Our target is restriction endonuclease subunit S from Bacillota.

Target sequence: MVDFRTYEVVKLEDVAEYARAKQGKIYPAGTSTLQISATRGGIGFLSEPGYVHTKNVAIIPQAGIDPLYFNIAMQRNIDLFMHKYATGINIQEHEVGKFPIYLHDYETQKAIVAMFRQLEHEMEVERDTVNALKDLKSNTLKNMFV

Starting minibinder: MLEILKQDIKEILKKSGASDKLDKVVDIFARFIPEDGDDDDDDDEDDVDLFAIIVKEALKRYKRRSKQ

A model of the two together, with the target as the first chain:
Amino acid sequence: MVDFRTYEVVKLEDVAEYARAKQGKIYPAGTSTLQISATRGGIGFLSEPGYVHTKNVAIIPQAGIDPLYFNIAMQRNIDLFMHKYATGINIQEHEVGKFPIYLHDYETQKAIVAMFRQLEHEMEVERDTVNALKDLKSNTLKNMFV
Amino acid sequence: MLEILKQDIKEILKKSGASDKLDKVVDIFARFIPEDGDDDDDDDEDDVDLFAIIVKEALKRYKRRSKQ
């Protein structure tokens, strides 16, 4: 049974590998990023393998944690983290390990990701429908003038 | 809980210019959130911030894609 109210409070360092991003390194899909230099708490996510700017810490959650779920969990607590650990516009790399994660069980993680994916899908479908209607309208006008 | 969540989602969507999406967002969440009674428990407020973050992040990613 899915229960969104049941979670553990864990530290990022206990459930993920993290280190400041290295120039030229390709990070896997599912990597979360947290900007620690000249930052307002920017969090990113790699949907595909890619590079991460050296201003960021690259964060890879352990097996058994859905990477997109983990990114959402970071977004949830970023303000709490920044309030406690940011020093001006910088965060110390080792402090990233102390980032609080409200960790749900795997079934609940899947439900959260499913909700997010459904929201994305509905927004994309509406855009595609508008574009298809525009194309149909344009083709109809062209046929009328022949 | 769903009624409290609906008001918060409505406000988020209004700020983003997406008020026309409210019914669809509520329908999606209704599939995953158990029916709740009238409940003043603080635990419901914790769940609301989770679902608010989910909506906000989906909107940010959609807007980013729309610009490209």

Every structure and binding effect here is a model's prediction, not an experimental finding.

We begin with two binder mutations, K24F and R65N. K24 only grazes the target's E122, while R65 forms a salt bridge with its E124. The predicted consequence for complex formation is a loss. No reliable pose emerges. Giving up positive charge beside glutamates may hurt, but we cannot separate the mutations. The starting design remains our parent, the best so far.

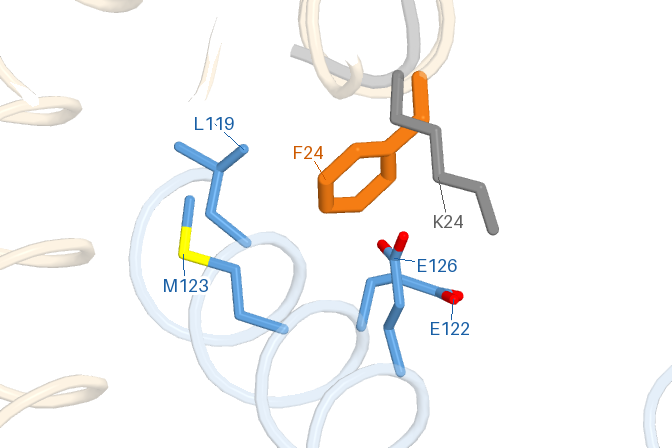
K24F near target E122 and E126, with the old side chain gray, the new one orange and target residues blue. Each close-up shows one of several predicted models, with close polar atoms joined by dashes; the text goes by what most predictions agree on, which may be fewer bonds.

Next come D49V, E57L and R61E. D49 pairs with the target's R76, E57 hydrogen-bonds to its Q75, and both E57 and R61 lean on its F116. Where these mutations are made, predicted affinity slips. The pose is uncertain, though valine and leucine plainly cannot supply those polar bonds.

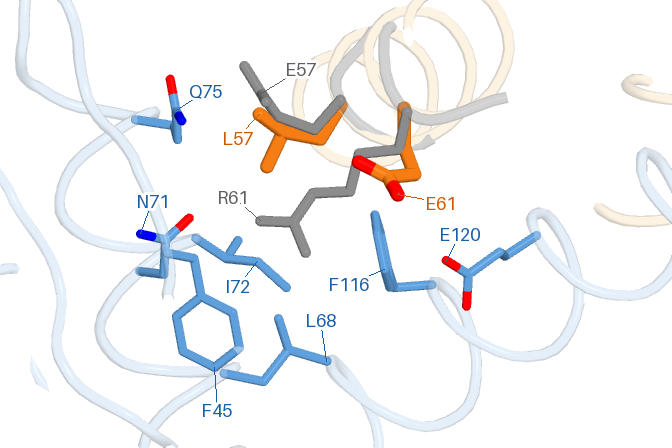
E57L and R61E near target Q75 and F116.

Now take F32I with D43Q. F32 nestles among the target's F4, A111, A114 and M115, and D43 touches its R5. Upon mutation, the complex is predicted to form less readily. Without a dependable pose, we can only suspect the smaller hydrophobic side chain, the lost charge, or both.

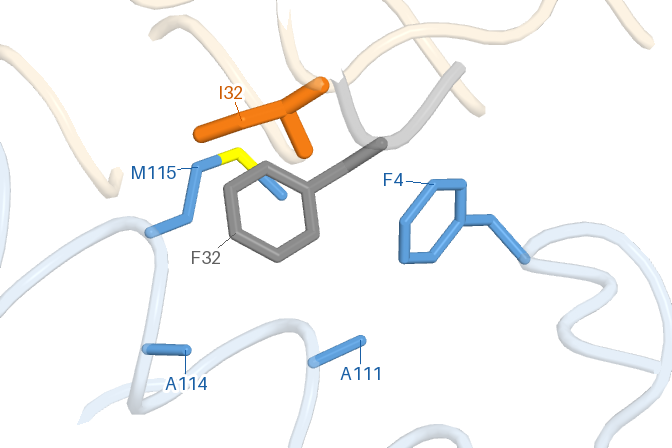
F32I with target F4, A111, A114 and M115.

What about D46Q? D46 makes a backbone hydrogen bond to the target's R76. The computed consequence is essentially no difference. Glutamine keeps that bond and reaches the target's Y7, apparently to little advantage, so the parent stands.

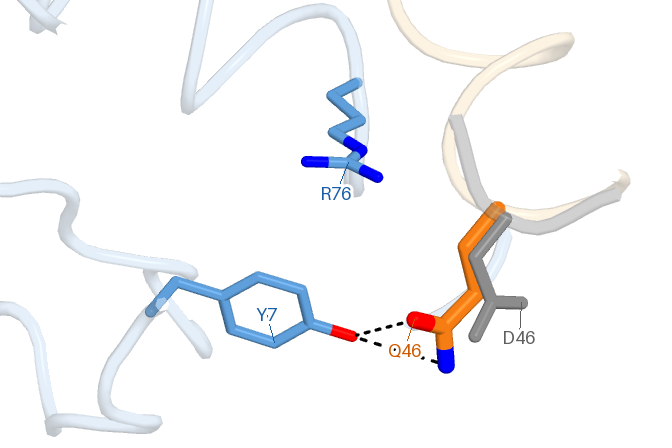
D46Q with target Y7 and R76.

Let's combine D46Q with Y62H, where the tyrosine rests on the target's M123. Here predicted affinity climbs. H62 touches the target's R127 as well as M123, and Q46 again bonds to Y7. Since D46Q alone was neutral, the compact histidine probably makes the difference, perhaps with the glutamine's help. We carry both forward.

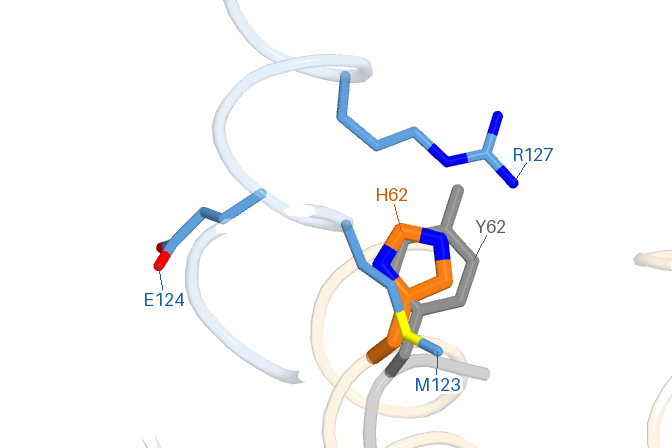
Y62H with target M123, E124 and R127.

On this parent we try L50S. L50 sits against the target's F4, R76 and I112. Upon this mutation, the modelled complex forms far less readily. No trustworthy pose remains. A small, polar serine presumably leaves a hydrophobic anchor site unfilled.

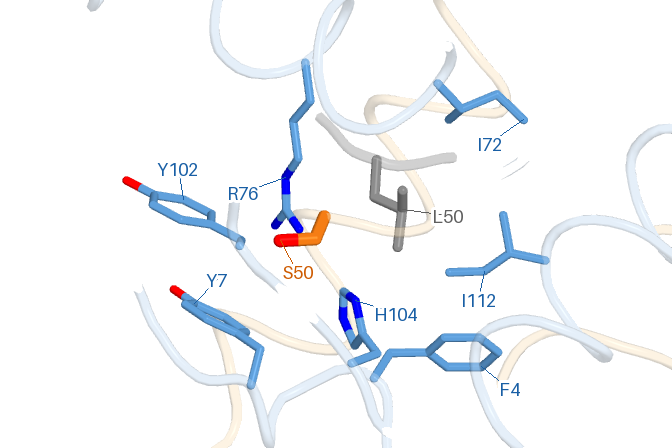
L50S laid onto the parent's pose, near target F4, R76 and I112.

Consider I28L, R61K and H62L together. I28 contacts the target's Q118 and L119, R61 its F45 and F116, and H62 its M123 and R127. The predicted consequence is a large loss. The model cannot place the binder with confidence. Even conservative-looking swaps change shape, but we cannot tell which mutation matters.

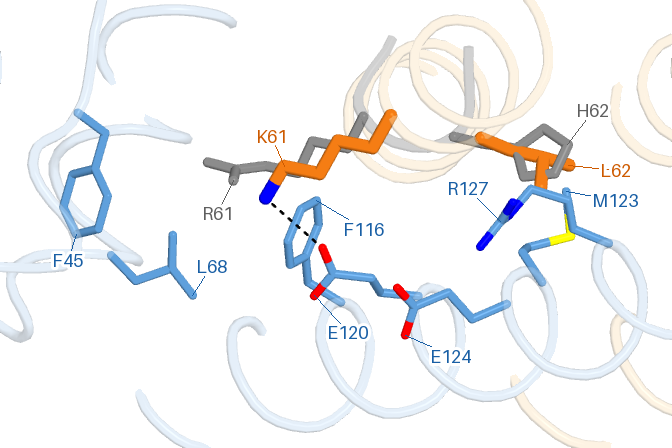
R61K and H62L near target F45, F116, M123 and R127.

We return to position 46 with Q46F. The glutamine bonds to the target's Y7 and, through the backbone, to its R76. With this mutation, expected affinity slips. F46 merely brushes the target's R5, both bonds vanish, and the binder's D49 loses its salt bridge to R76. Since aspartate managed without Y7, losing R76 is the likelier cause.

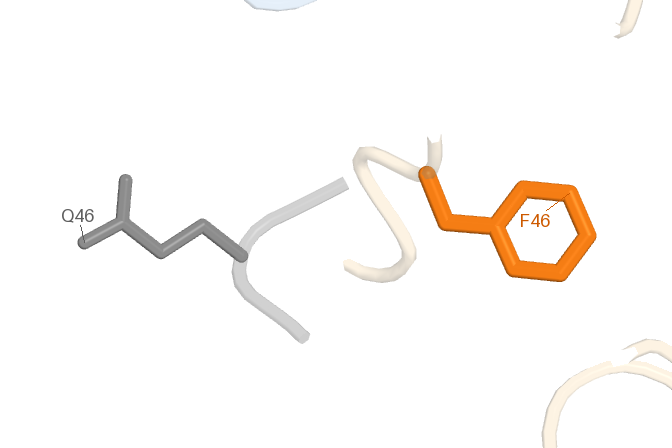
Q46F, with the old binder laid onto the new pose and no target residue near enough to draw.

The next variant pairs Q46N with D49S, changing both that glutamine and the aspartate bridging to the target's R76. The complex is predicted to form less readily. N46 scarcely reaches R76, and S49 finds no lasting partner. Again the hold on that arginine seems important, and we keep the parent.

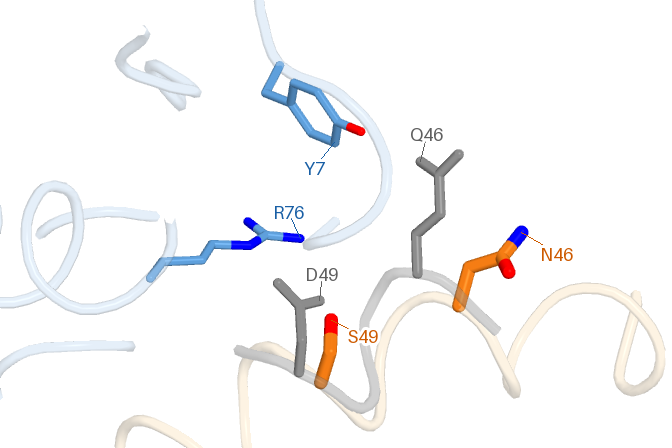
Q46N and D49S with target Y7 and R76.

Now for K21M and I53T. K21 touches the target's M123 and forms a salt bridge with its E126, while I53 lies on its Q75 and R76. The computed consequence for binding is a gain. M21 spreads across the target's E122, M123 and E126, and T53 keeps the same neighbors. Broader packing may outweigh the salt bridge, or threonine may better suit its polar surroundings. Both enter the parent.

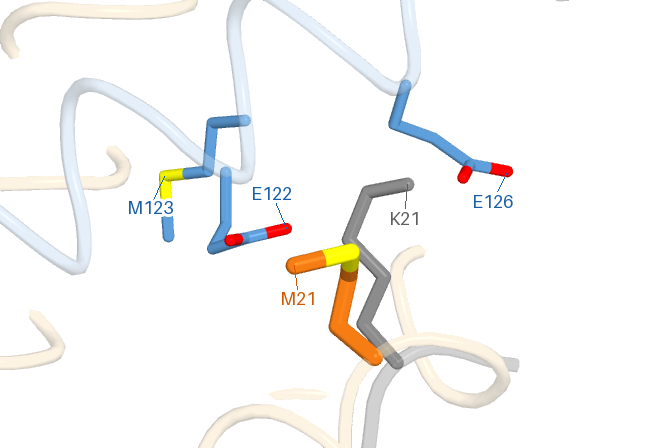
K21M with target E122, M123 and E126.

Then we have I28K with R61P. I28 lies along the target's Q118, L119 and E122, and R61 now bonds to its N71 while touching F116. Where these are made, predicted affinity falls sharply. There is no credible pose to inspect. A charge beside the target's leucine could be costly, as could a proline within a binder helix.

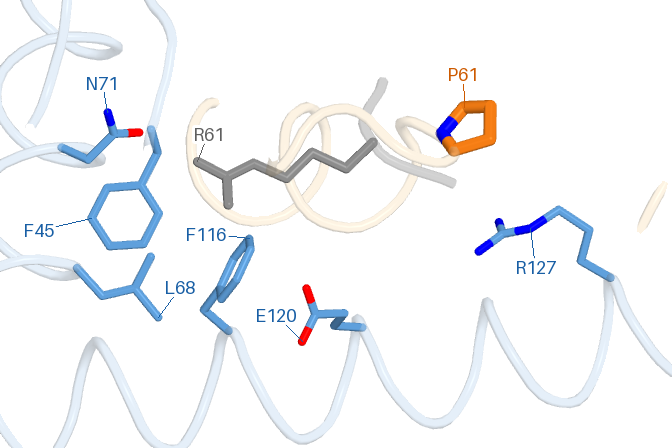
R61P near target N71 and F116.

Turn to V55L, where the valine only just reaches the target's L119. Upon this mutation, the modelled complex forms more readily. Leucine settles against L119, suggesting that its extra length closes a hydrophobic gap. We keep it.

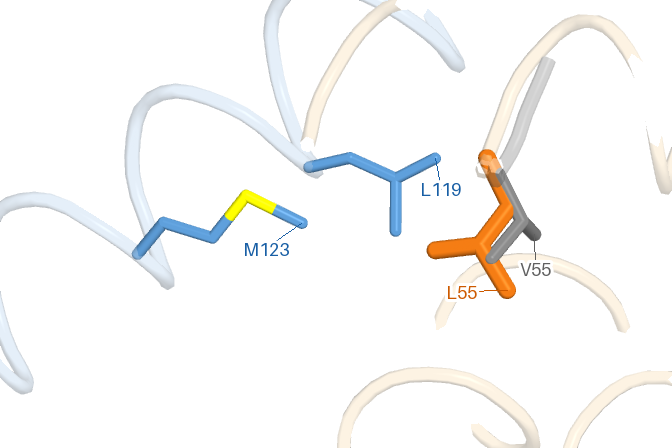
V55L with target L119 and M123.

To that we add D47V and A58V. D47 rests on the target's F4 and R5, and A58 on its F116, L119 and M123. The predicted consequence is a gain. V47 keeps the same partners, while V58 trades the target's M123 for E120. The binder's R31 gains a hydrogen bond to the target's Q118, although L55 drifts off L119. More nonpolar surface beside the target's phenylalanines may explain the result, and the pair goes forward together.

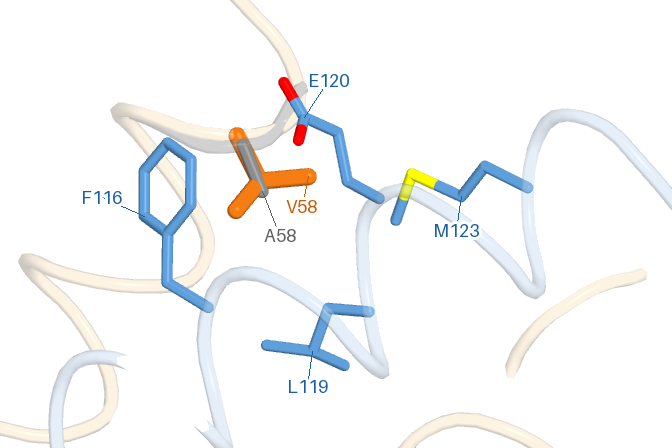
A58V with target F116, L119, E120 and M123.

Next are D20Q, I54V and R64E. D20 sits near the target's like-charged E126, I54 contacts its I112 and F116, and R64 has no stable partner. With these mutations, predicted affinity climbs. Q20 hydrogen-bonds to E126, V54 meets the target's I72, M115 and F116, and E64 stays unengaged. The binder's L55 also regains L119. Relieved repulsion is a plausible reason, though repacking could contribute. All three join the parent.

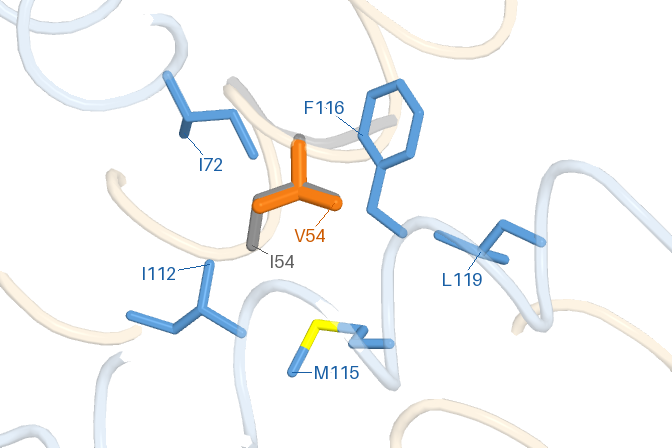
I54V with target I72, I112, M115 and F116.

Now consider F29M with I33V. F29 covers the target's M115 and L119, whereas I33, in a loop, makes no persistent contact. The complex is predicted to form about as readily. M29 keeps both partners and V33 stays free, so methionine seems an adequate hydrophobic substitute. The parent is unchanged.

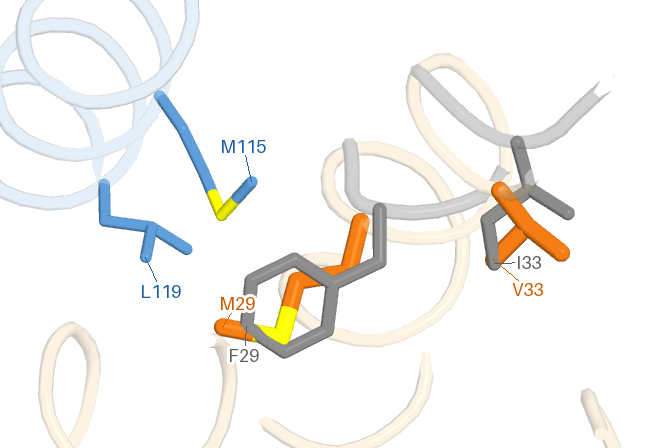
F29M and I33V, shown with target M115 and L119.

And F29M alone, replacing that same ring over the target's M115 and L119? The computed consequence is no real difference. This time methionine touches only M115, which suggests some tolerance here, and we leave the mutation behind.

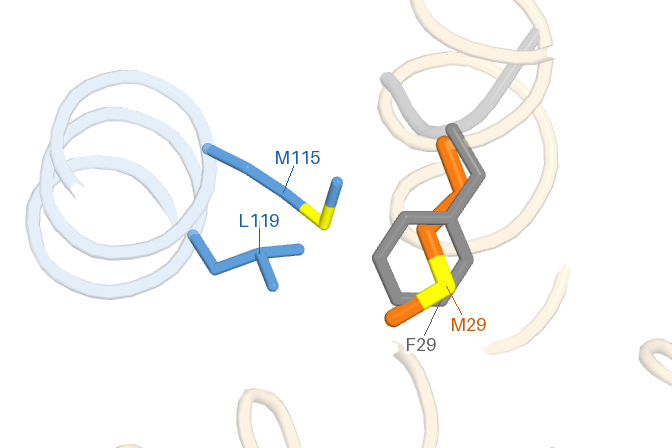
F29M with target M115 and L119.

The best design therefore carries D20Q, K21M, D46Q, D47V, I53T, I54V, V55L, A58V, Y62H and R64E. It is predicted to bind far better than the start, with a confidently modelled interface.

Final sequence: MLEILKQDIKEILKKSGASQMLDKVVDIFARFIPEDGDDDDDDDEQVVDLFATVLKEVLKRHKERSKQ

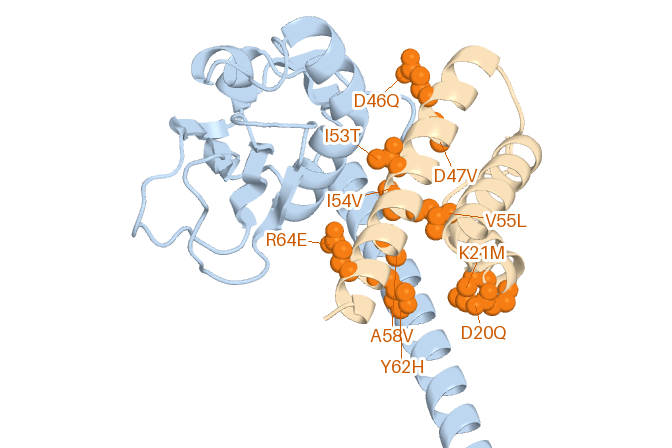
The final complex, with the target pale blue, the binder pale orange and mutated side chains as orange spheres.

So what does this target want? The predictions favor two binder helices covering its hydrophobic F4, I112, M115, F116 and L119. On the binder, leucine at 50 has the clearest individual support, and leucine beats valine at 55. Around them, the favored design has aromatic F32 and F51, isoleucine at 28, and valines at 47, 54 and 58. Position 29 accepts phenylalanine or methionine.

At the edges, the predictions favor binder Q46 or D46, together with D49, holding the target's R76, and binder E57 and R61 meeting its Q75 and N71. Near the target's M123, E126 and R127, they favor neutral Q20, M21 and H62, with binder R65 facing the target's E124. Most of these preferences come from combined mutations, so treat them as tentative.

The predictions argue against a small polar residue at binder position 50 and against giving up the contacts to the target's R76. Less certainly, they discourage an acid facing its E126, a charge beside its L119, or a proline within a binding helix.